Designing a nanobody against an Hpt domain

The starting design is a nanobody modelled against a mostly helical face of an Hpt domain-containing protein from Ideonella.

Target: MRTEALAVLRSLDPAGGSMFVLRVLKTYLGSLDRYLPEILAARGRGDAAALRMVVHSLKSSSLQIGAEPFGQLCAEIERELVALGLDSPGMDQRLATLAVDAQGVRRRVEWTLAEEAAR

Starting nanobody: EVQLVESGGGLVQAGGSLRLFCAASGFNTDSDITAWLRQAPGKRREWVALIFGDPPLDYADSVKDRFTISRDNAKNTVSLQMNSLKPEDTAIYFCARMIIGYDALWGQGTQVTVSS

In silico complex, binder last:
Amino acid sequence: MRTEALAVLRSLDPAGGSMFVLRVLKTYLGSLDRYLPEILAARGRGDAAALRMVVHSLKSSSLQIGAEPFGQLCAEIERELVALGLDSPGMDQRLATLAVDAQGVRRRVEWTLAEEAAR
Amino acid sequence: EVQLVESGGGLVQAGGSLRLFCAASGFNTDSDITAWLRQAPGKRREWVALIFGDPPLDYADSVKDRFTISRDNAKNTVSLQMNSLKPEDTAIYFCARMIIGYDALWGQGTQVTVSS
């Protein structure tokens, strides 16, 4: 997680503490719980538009909290979906990689939450 | 020049509704976090609601189920629908946007006054 992103989030905390950062990170974790199943569902339906929307949202939220490698993976997948749709070569493998990498991001965010709560 | 402008504030009776808008100019991104905060007379500024993209979103407990935050990416605006307003909702409401690599941006605030 990039220190720069956390510093910006802290700057908005009304009490100068960690409450806002904790809210943002917890909201992000909830979004992973909602979006990862929707990726599978949208792919199963052949719904490229829904898949693009979910991947776009993951890209945006991940970059904002400083999960830059995962955000970049989402950006690559989004571009491939826009250009080639579900027929993009290797898309199933790309989505599987996204699901695996999302678990790594979850662990890092959970760790960051614990650190921020102890500040 | 990069600016945030809040609008939609005013005077309303308890139980009424208002819709606030936060418009951005001078930059365009769909990866920022937008938050609404408020400051009542004599009190600390408190956060009210936040939204990433399309969601995720969250609310302060005191406004949950009464307020709705939403984003219109085509117009680069974020809005706050405030229903069932109470006198304790009286405050100056601010929007803030956070972009990696930049300081947080704040609007000037819009006054909301709820009379009993």

Numbering is sequential along each chain. The nanobody's CDR1 touches target His56, Ser60, Gln64 and Phe20; CDR2 lies along the stretch from target Phe20 to Tyr35; and CDR3 reaches target Ala5, Val8, Leu9, Leu12, Leu63 and Gln64. Framework residues also contribute, including Trp47 against target Phe20 and Arg23.

All structures and outcomes here are computed, not measured. Each step makes replacements in the parent sequence, the best nanobody so far, and is judged against it.

1. What do D32Y, P55L and D58F do? Result: They are predicted to be very damaging, leaving no reliable pose. Binder Asp58 forms a salt bridge with target Arg23 that phenylalanine cannot reproduce. That is a plausible cost, though the other replacements may contribute.

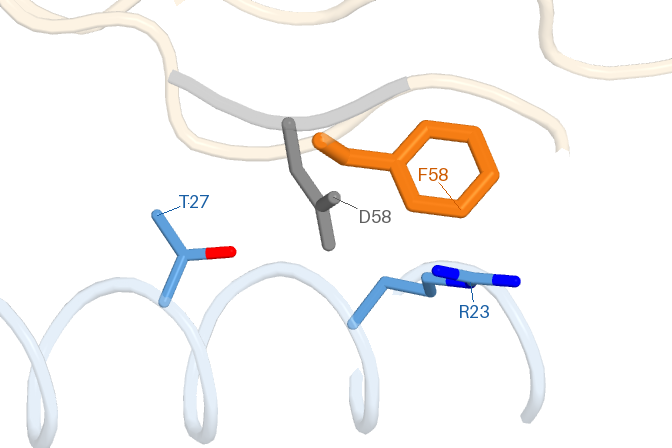
D58F laid onto the parent's pose near target Arg23 and Thr27, with the old side chain gray, the new one orange and target residues blue. These views use one predicted model apiece and draw its polar contacts as dashes; a bond that most other predictions lack is treated as absent in the text.

2. How do I33P and Y102I fare? Result: The pair is predicted to destabilize the complex severely, and its arrangement becomes uncertain. Binder Ile33 rests against target Gln64, while Tyr102 only grazes target Val8. Proline may distort CDR1.

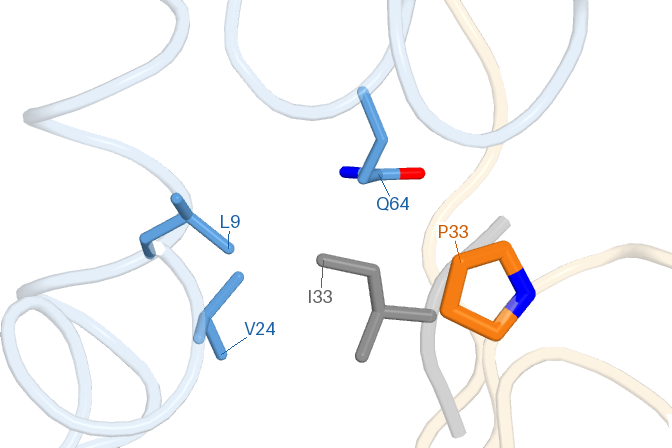
I33P beside target Leu9, Val24 and Gln64.

3. What follows from A35G, L57V and M98I? Result: They are predicted to be damaging, with no dependable pose. Glycine removes the methyl group that binder Ala35 sets against target Phe20. Isoleucine may also fit differently from Met98, which touches target Val8 and Leu9.

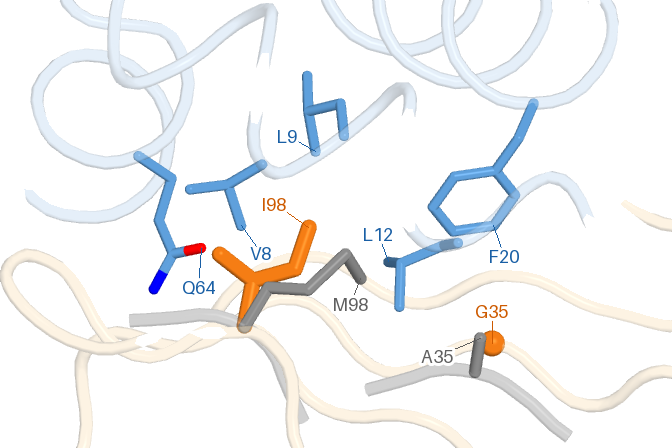
M98I and A35G with target Val8, Leu9, Leu12, Phe20 and Gln64.

4. What is the effect of D32G, I33E and A96P? Result: The trio is predicted to destabilize the complex, and no clear pose emerges. Binder Asp32 and Ala96 hardly meet the target. Putting charge in place of hydrophobic Ile33 may be costly, as may the backbone changes from glycine and proline.

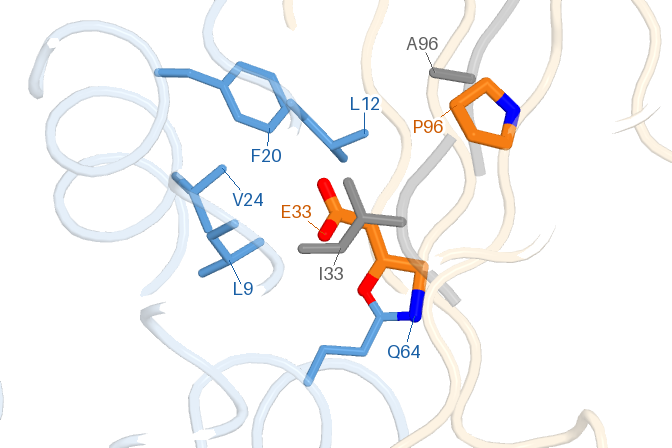
I33E and A96P with target Leu9, Leu12, Phe20, Val24 and Gln64.

5. How does the design respond to I33Q, F52V and I99N? Result: The set is predicted to be highly damaging, and the nanobody cannot be placed reliably. Binder Phe52 lies against target Val24, Tyr28, Ser61 and Ile65. Valine may be too short there, while the other replacements make hydrophobic positions polar.

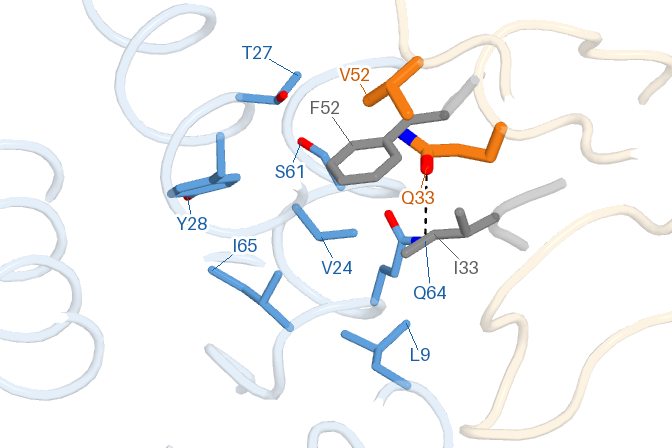
F52V and I33Q near target Val24, Tyr28, Gln64 and Ile65.

6. What happens with D30E and F52L? Result: They are predicted to be tolerated, and the parent stays. Binder Glu30 loses aspartate's hydrogen bonds to target His56 and Ser60. Leu52 retains target Val24, Tyr28 and Ile65 and adds Gln64, suggesting that an aromatic ring is dispensable here.

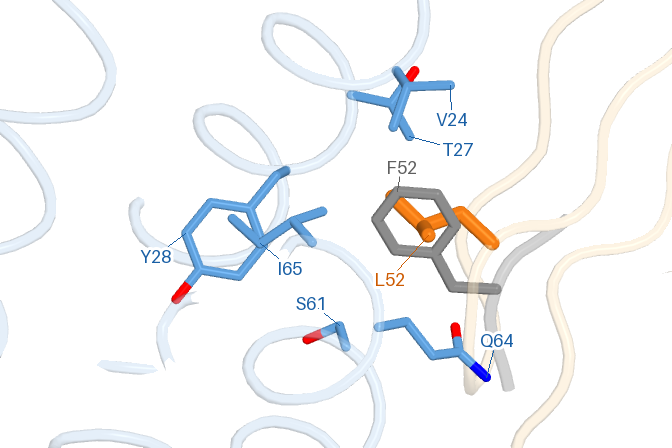
F52L among target Val24, Tyr28, Gln64 and Ile65.

7. What comes of D30L, L50E and Y102V? Result: They are predicted to destabilize the complex greatly, with no trustworthy pose. Binder Leu50 sits against target Phe20, where burying glutamate's charge would probably be unfavorable. Its effect cannot be separated from the other two.

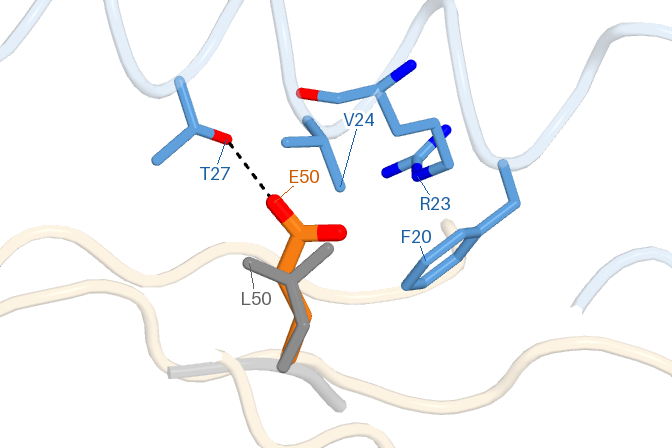
L50E facing target Phe20, Arg23, Val24 and Thr27.

8. How does F52L fare alongside P55G? Result: The pair is predicted to be tolerated, without displacing the parent. Binder Leu52 touches target Thr27, Tyr28 and Ser61. Gly55 gives up Pro55's backbone hydrogen bond to target Tyr35, apparently at little net cost.

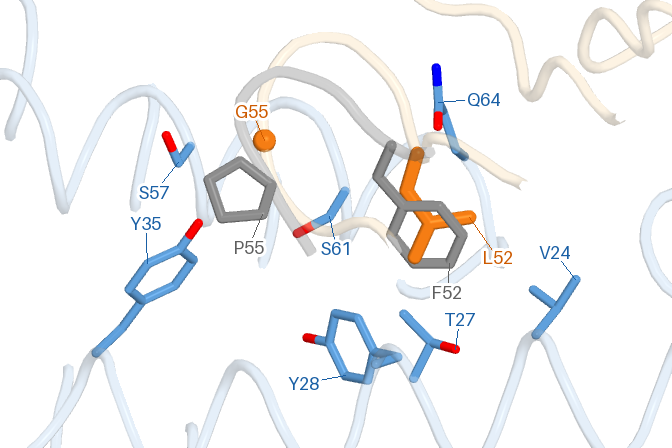
F52L and P55G near target Thr27, Tyr28, Tyr35 and Ser61.

9. What do D30N and I33V bring? Result: They are predicted to be damaging. Binder Asn30 only brushes target His56 and Ser60, while Val33 still meets target Gln64. Step 6 loses the same hydrogen bonds harmlessly, so the contacts do not fully explain this outcome.

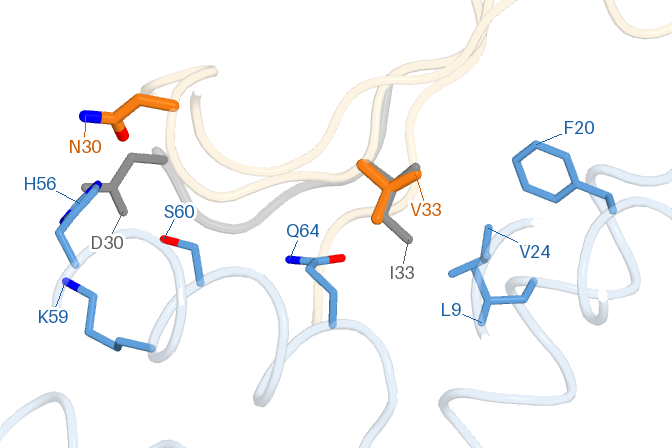
I33V and D30N near target His56, Ser60 and Gln64.

10. What if S31N accompanies F52L and P55G? Result: The combination is predicted to be tolerated, and the parent is retained. Binder Asn31 gains a backbone hydrogen bond to target Gln64, and Leu50 shifts from target Phe20 to Arg23 and Thr27. Positions 52 and 55 behave much as in step 8.

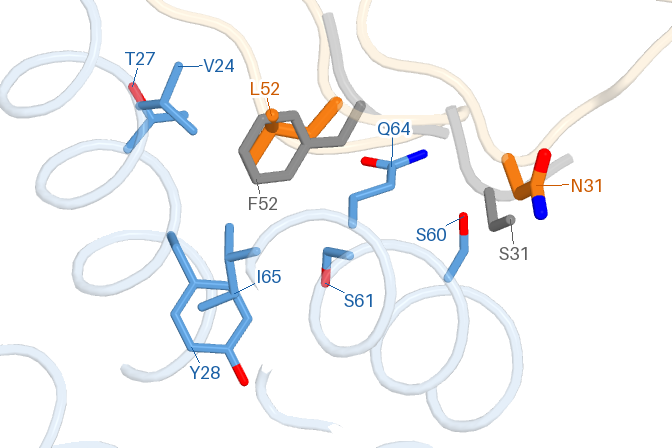
F52L and S31N near target Thr27, Tyr28, Ser60 and Gln64.

11. What is the outcome of P56T, D58Y and M98V? Result: They are predicted to be severely damaging, and the pose is unresolved. Binder Pro56 touches target Thr27 and Ser31, and Met98 touches target Val8 and Leu9, so either replacement could matter. As in step 1, an aromatic residue also removes the possibility of a salt bridge to target Arg23.

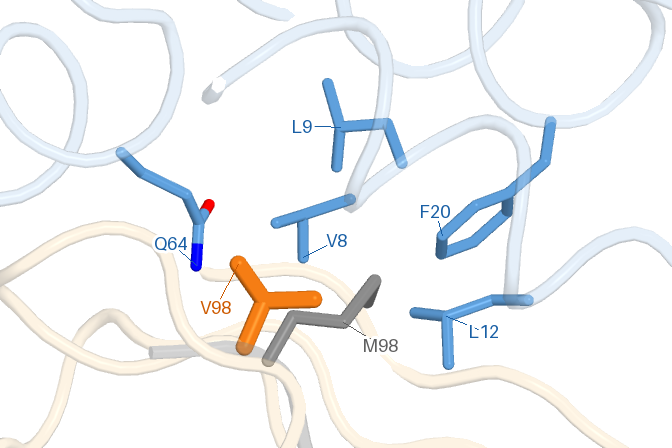
M98V near target Val8, Leu9, Leu12 and Gln64.

12. How do F52E, I99P and Y102F perform? Result: They are predicted to destabilize the complex, leaving its geometry uncertain. Glutamate at binder position 52 would bring charge to target Val24, Tyr28 and Ile65, a likely mismatch. Proline could also reshape CDR3.

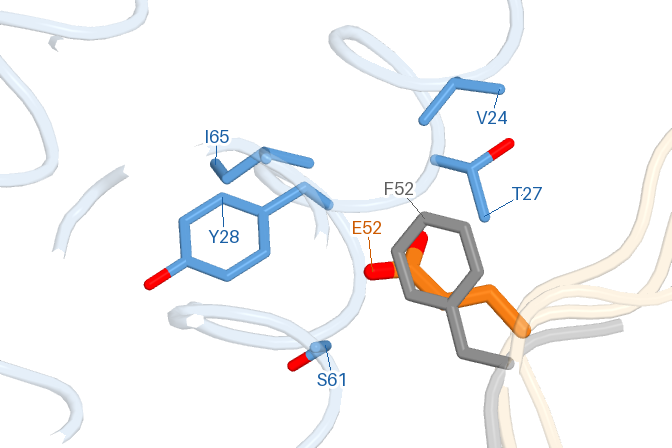
F52E facing target Val24, Tyr28 and Ile65.

13. What do L57P and M98V do together? Result: They are predicted to be advantageous, and this becomes the parent sequence. Binder Val98 keeps the backbone hydrogen bond to target Gln64 and the contact with Val8, exchanging Leu9 for Leu12. Pro57 makes no lasting contact, but binder Asp54 gains hydrogen bonds to target Tyr35 and Ser57 as Pro56 disengages. CDR2 may have rearranged, though neither replacement can be credited alone.

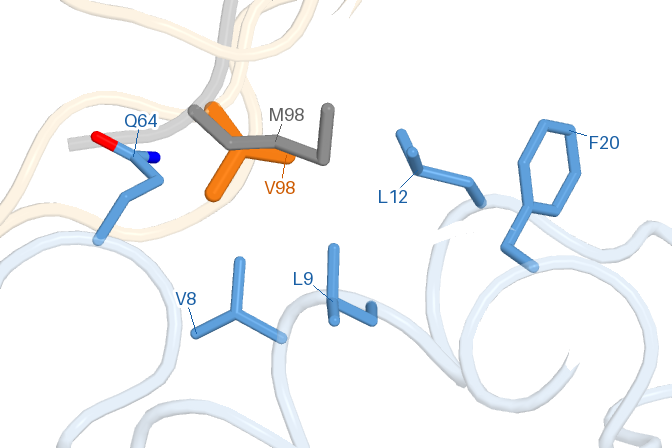
M98V beside target Val8, Leu9, Leu12 and Gln64.

14. What changes with I33L and D54M? Result: The pair is predicted to be tolerated and is not carried forward. Binder Leu33 keeps target Val24, trades Leu9 for Phe20 and forms a backbone hydrogen bond to Gln64. Met54 lies against target Tyr35 and Ser57 without aspartate's hydrogen bonds, so nonpolar contact may compensate.

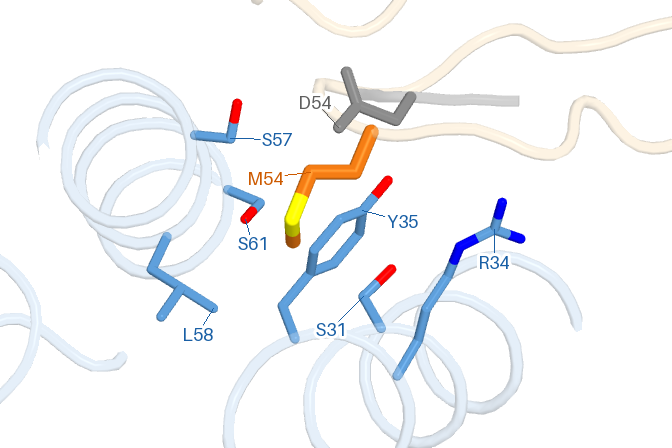
D54M near target Tyr35 and Ser57.

15. What follows from I100L and D103N? Result: They are predicted to stabilize the complex, giving a new parent sequence. Binder Leu100 loosens its contact with target Leu63 and Gln64, and Asn103, like aspartate, only skims target Val8. The benefit may be indirect, since binder Tyr102 now settles against target Arg2, Glu4 and Ala5.

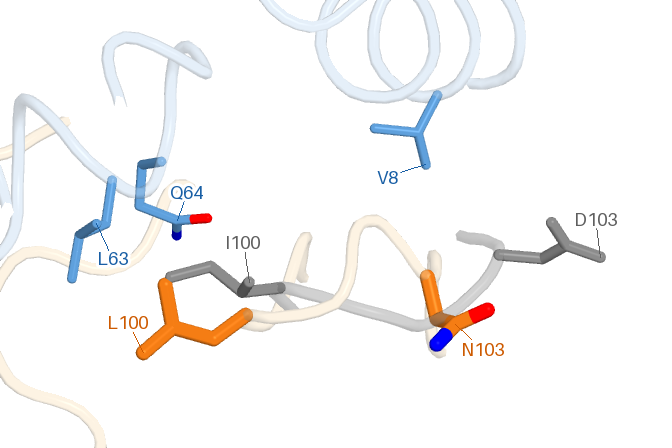
I100L and D103N with target Val8, Leu63 and Gln64.

16. How do L50P and L100V fare? Result: They are predicted to be very damaging, with no reliable placement. Binder Leu100 has little target contact to lose, whereas Leu50 meets target Phe20. Proline may shorten that reach and disturb the strand leading into CDR2.

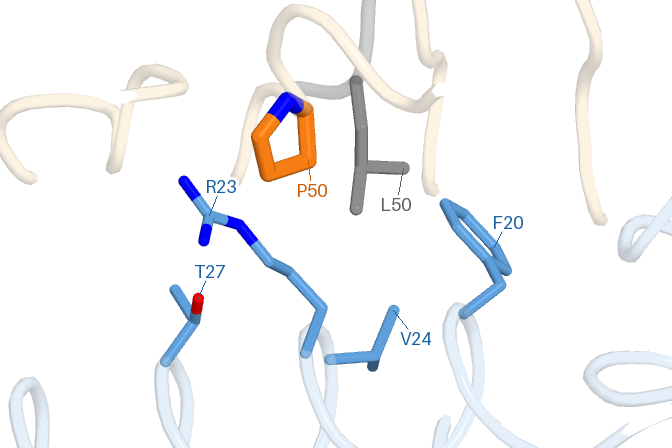
L50P near target Phe20, Arg23, Val24 and Thr27.

17. What is the effect of F52L, P56F and P57A? Result: The trio is predicted to be advantageous and becomes the parent sequence. Binder Pro56 has no persistent contact, but Phe56 spreads across target Gly30, Ser31, Arg34 and Tyr35. Leu52's contacts narrow to target Thr27 and Tyr28, and Ala57 grazes Thr27. The new aromatic surface is a plausible source of the gain, though it is not tested alone.

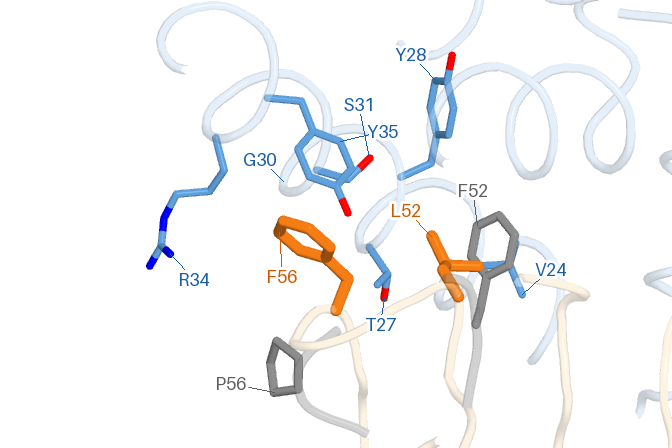
F52L and P56F with target Thr27, Tyr28, Gly30, Ser31, Arg34 and Tyr35.

18. What happens with S31N and L50P? Result: They are predicted to destabilize the complex sharply, so the parent stays. Binder Asn31 gains a hydrogen bond to target Ser57, but Pro50 keeps only target Phe20 and Val24, losing Arg23 and Thr27. Proline is the likelier cause, given step 16 and the tolerance of S31N in an earlier parent.

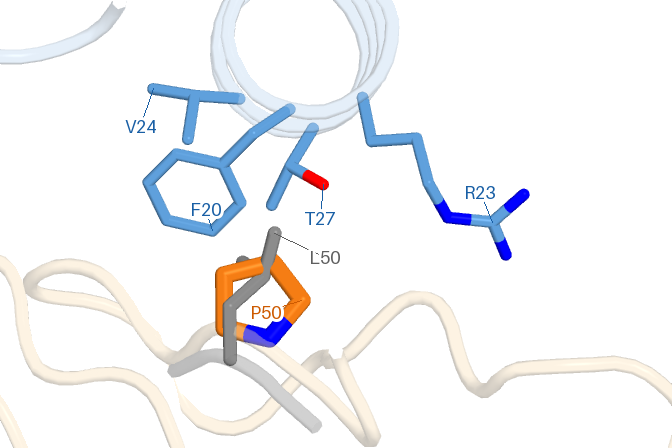
L50P against target Phe20, Arg23, Val24 and Thr27.

The best design comes from step 17. It differs from the start by F52L, P56F, L57A, M98V, I100L and D103N, and is predicted to be far better, with a confidently modelled interface.

Final nanobody: EVQLVESGGGLVQAGGSLRLFCAASGFNTDSDITAWLRQAPGKRREWVALILGDPFADYADSVKDRFTISRDNAKNTVSLQMNSLKPEDTAIYFCARVILGYNALWGQGTQVTVSS

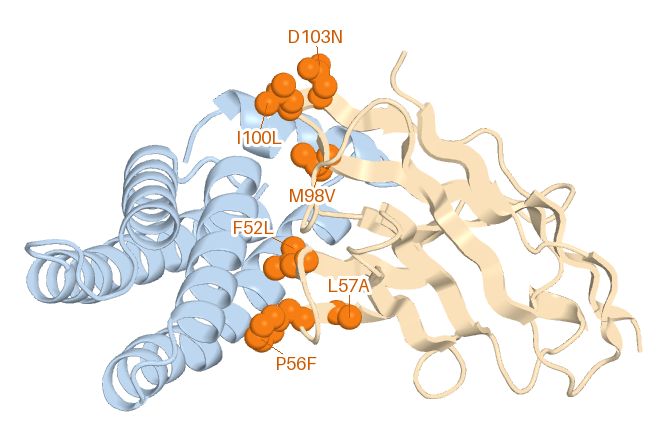
The final complex, with the target pale blue, the binder pale orange and side chains that differ from the start as orange spheres.

The predictions favor hydrophobic cover over target Phe20, Val24, Thr27 and Tyr28, supplied by binder Ala35, Trp47, Leu50 and leucine or phenylalanine at 52. Binder Ile33 meets target Val24 and Gln64, and leucine also appears acceptable there. Around this core, they favor Asp58 paired with target Arg23, an aromatic residue at 56 by target Arg34 and Tyr35, compact Val98 against target Val8, and Tyr102 at the target's N-terminal end, hydrogen-bonded to Glu68.

The predictions disfavor proline at binder position 50, charge at 33, 50 or 52, and aromatic residues in place of Asp58. Each was tested alongside other replacements, so these cautions remain inferences.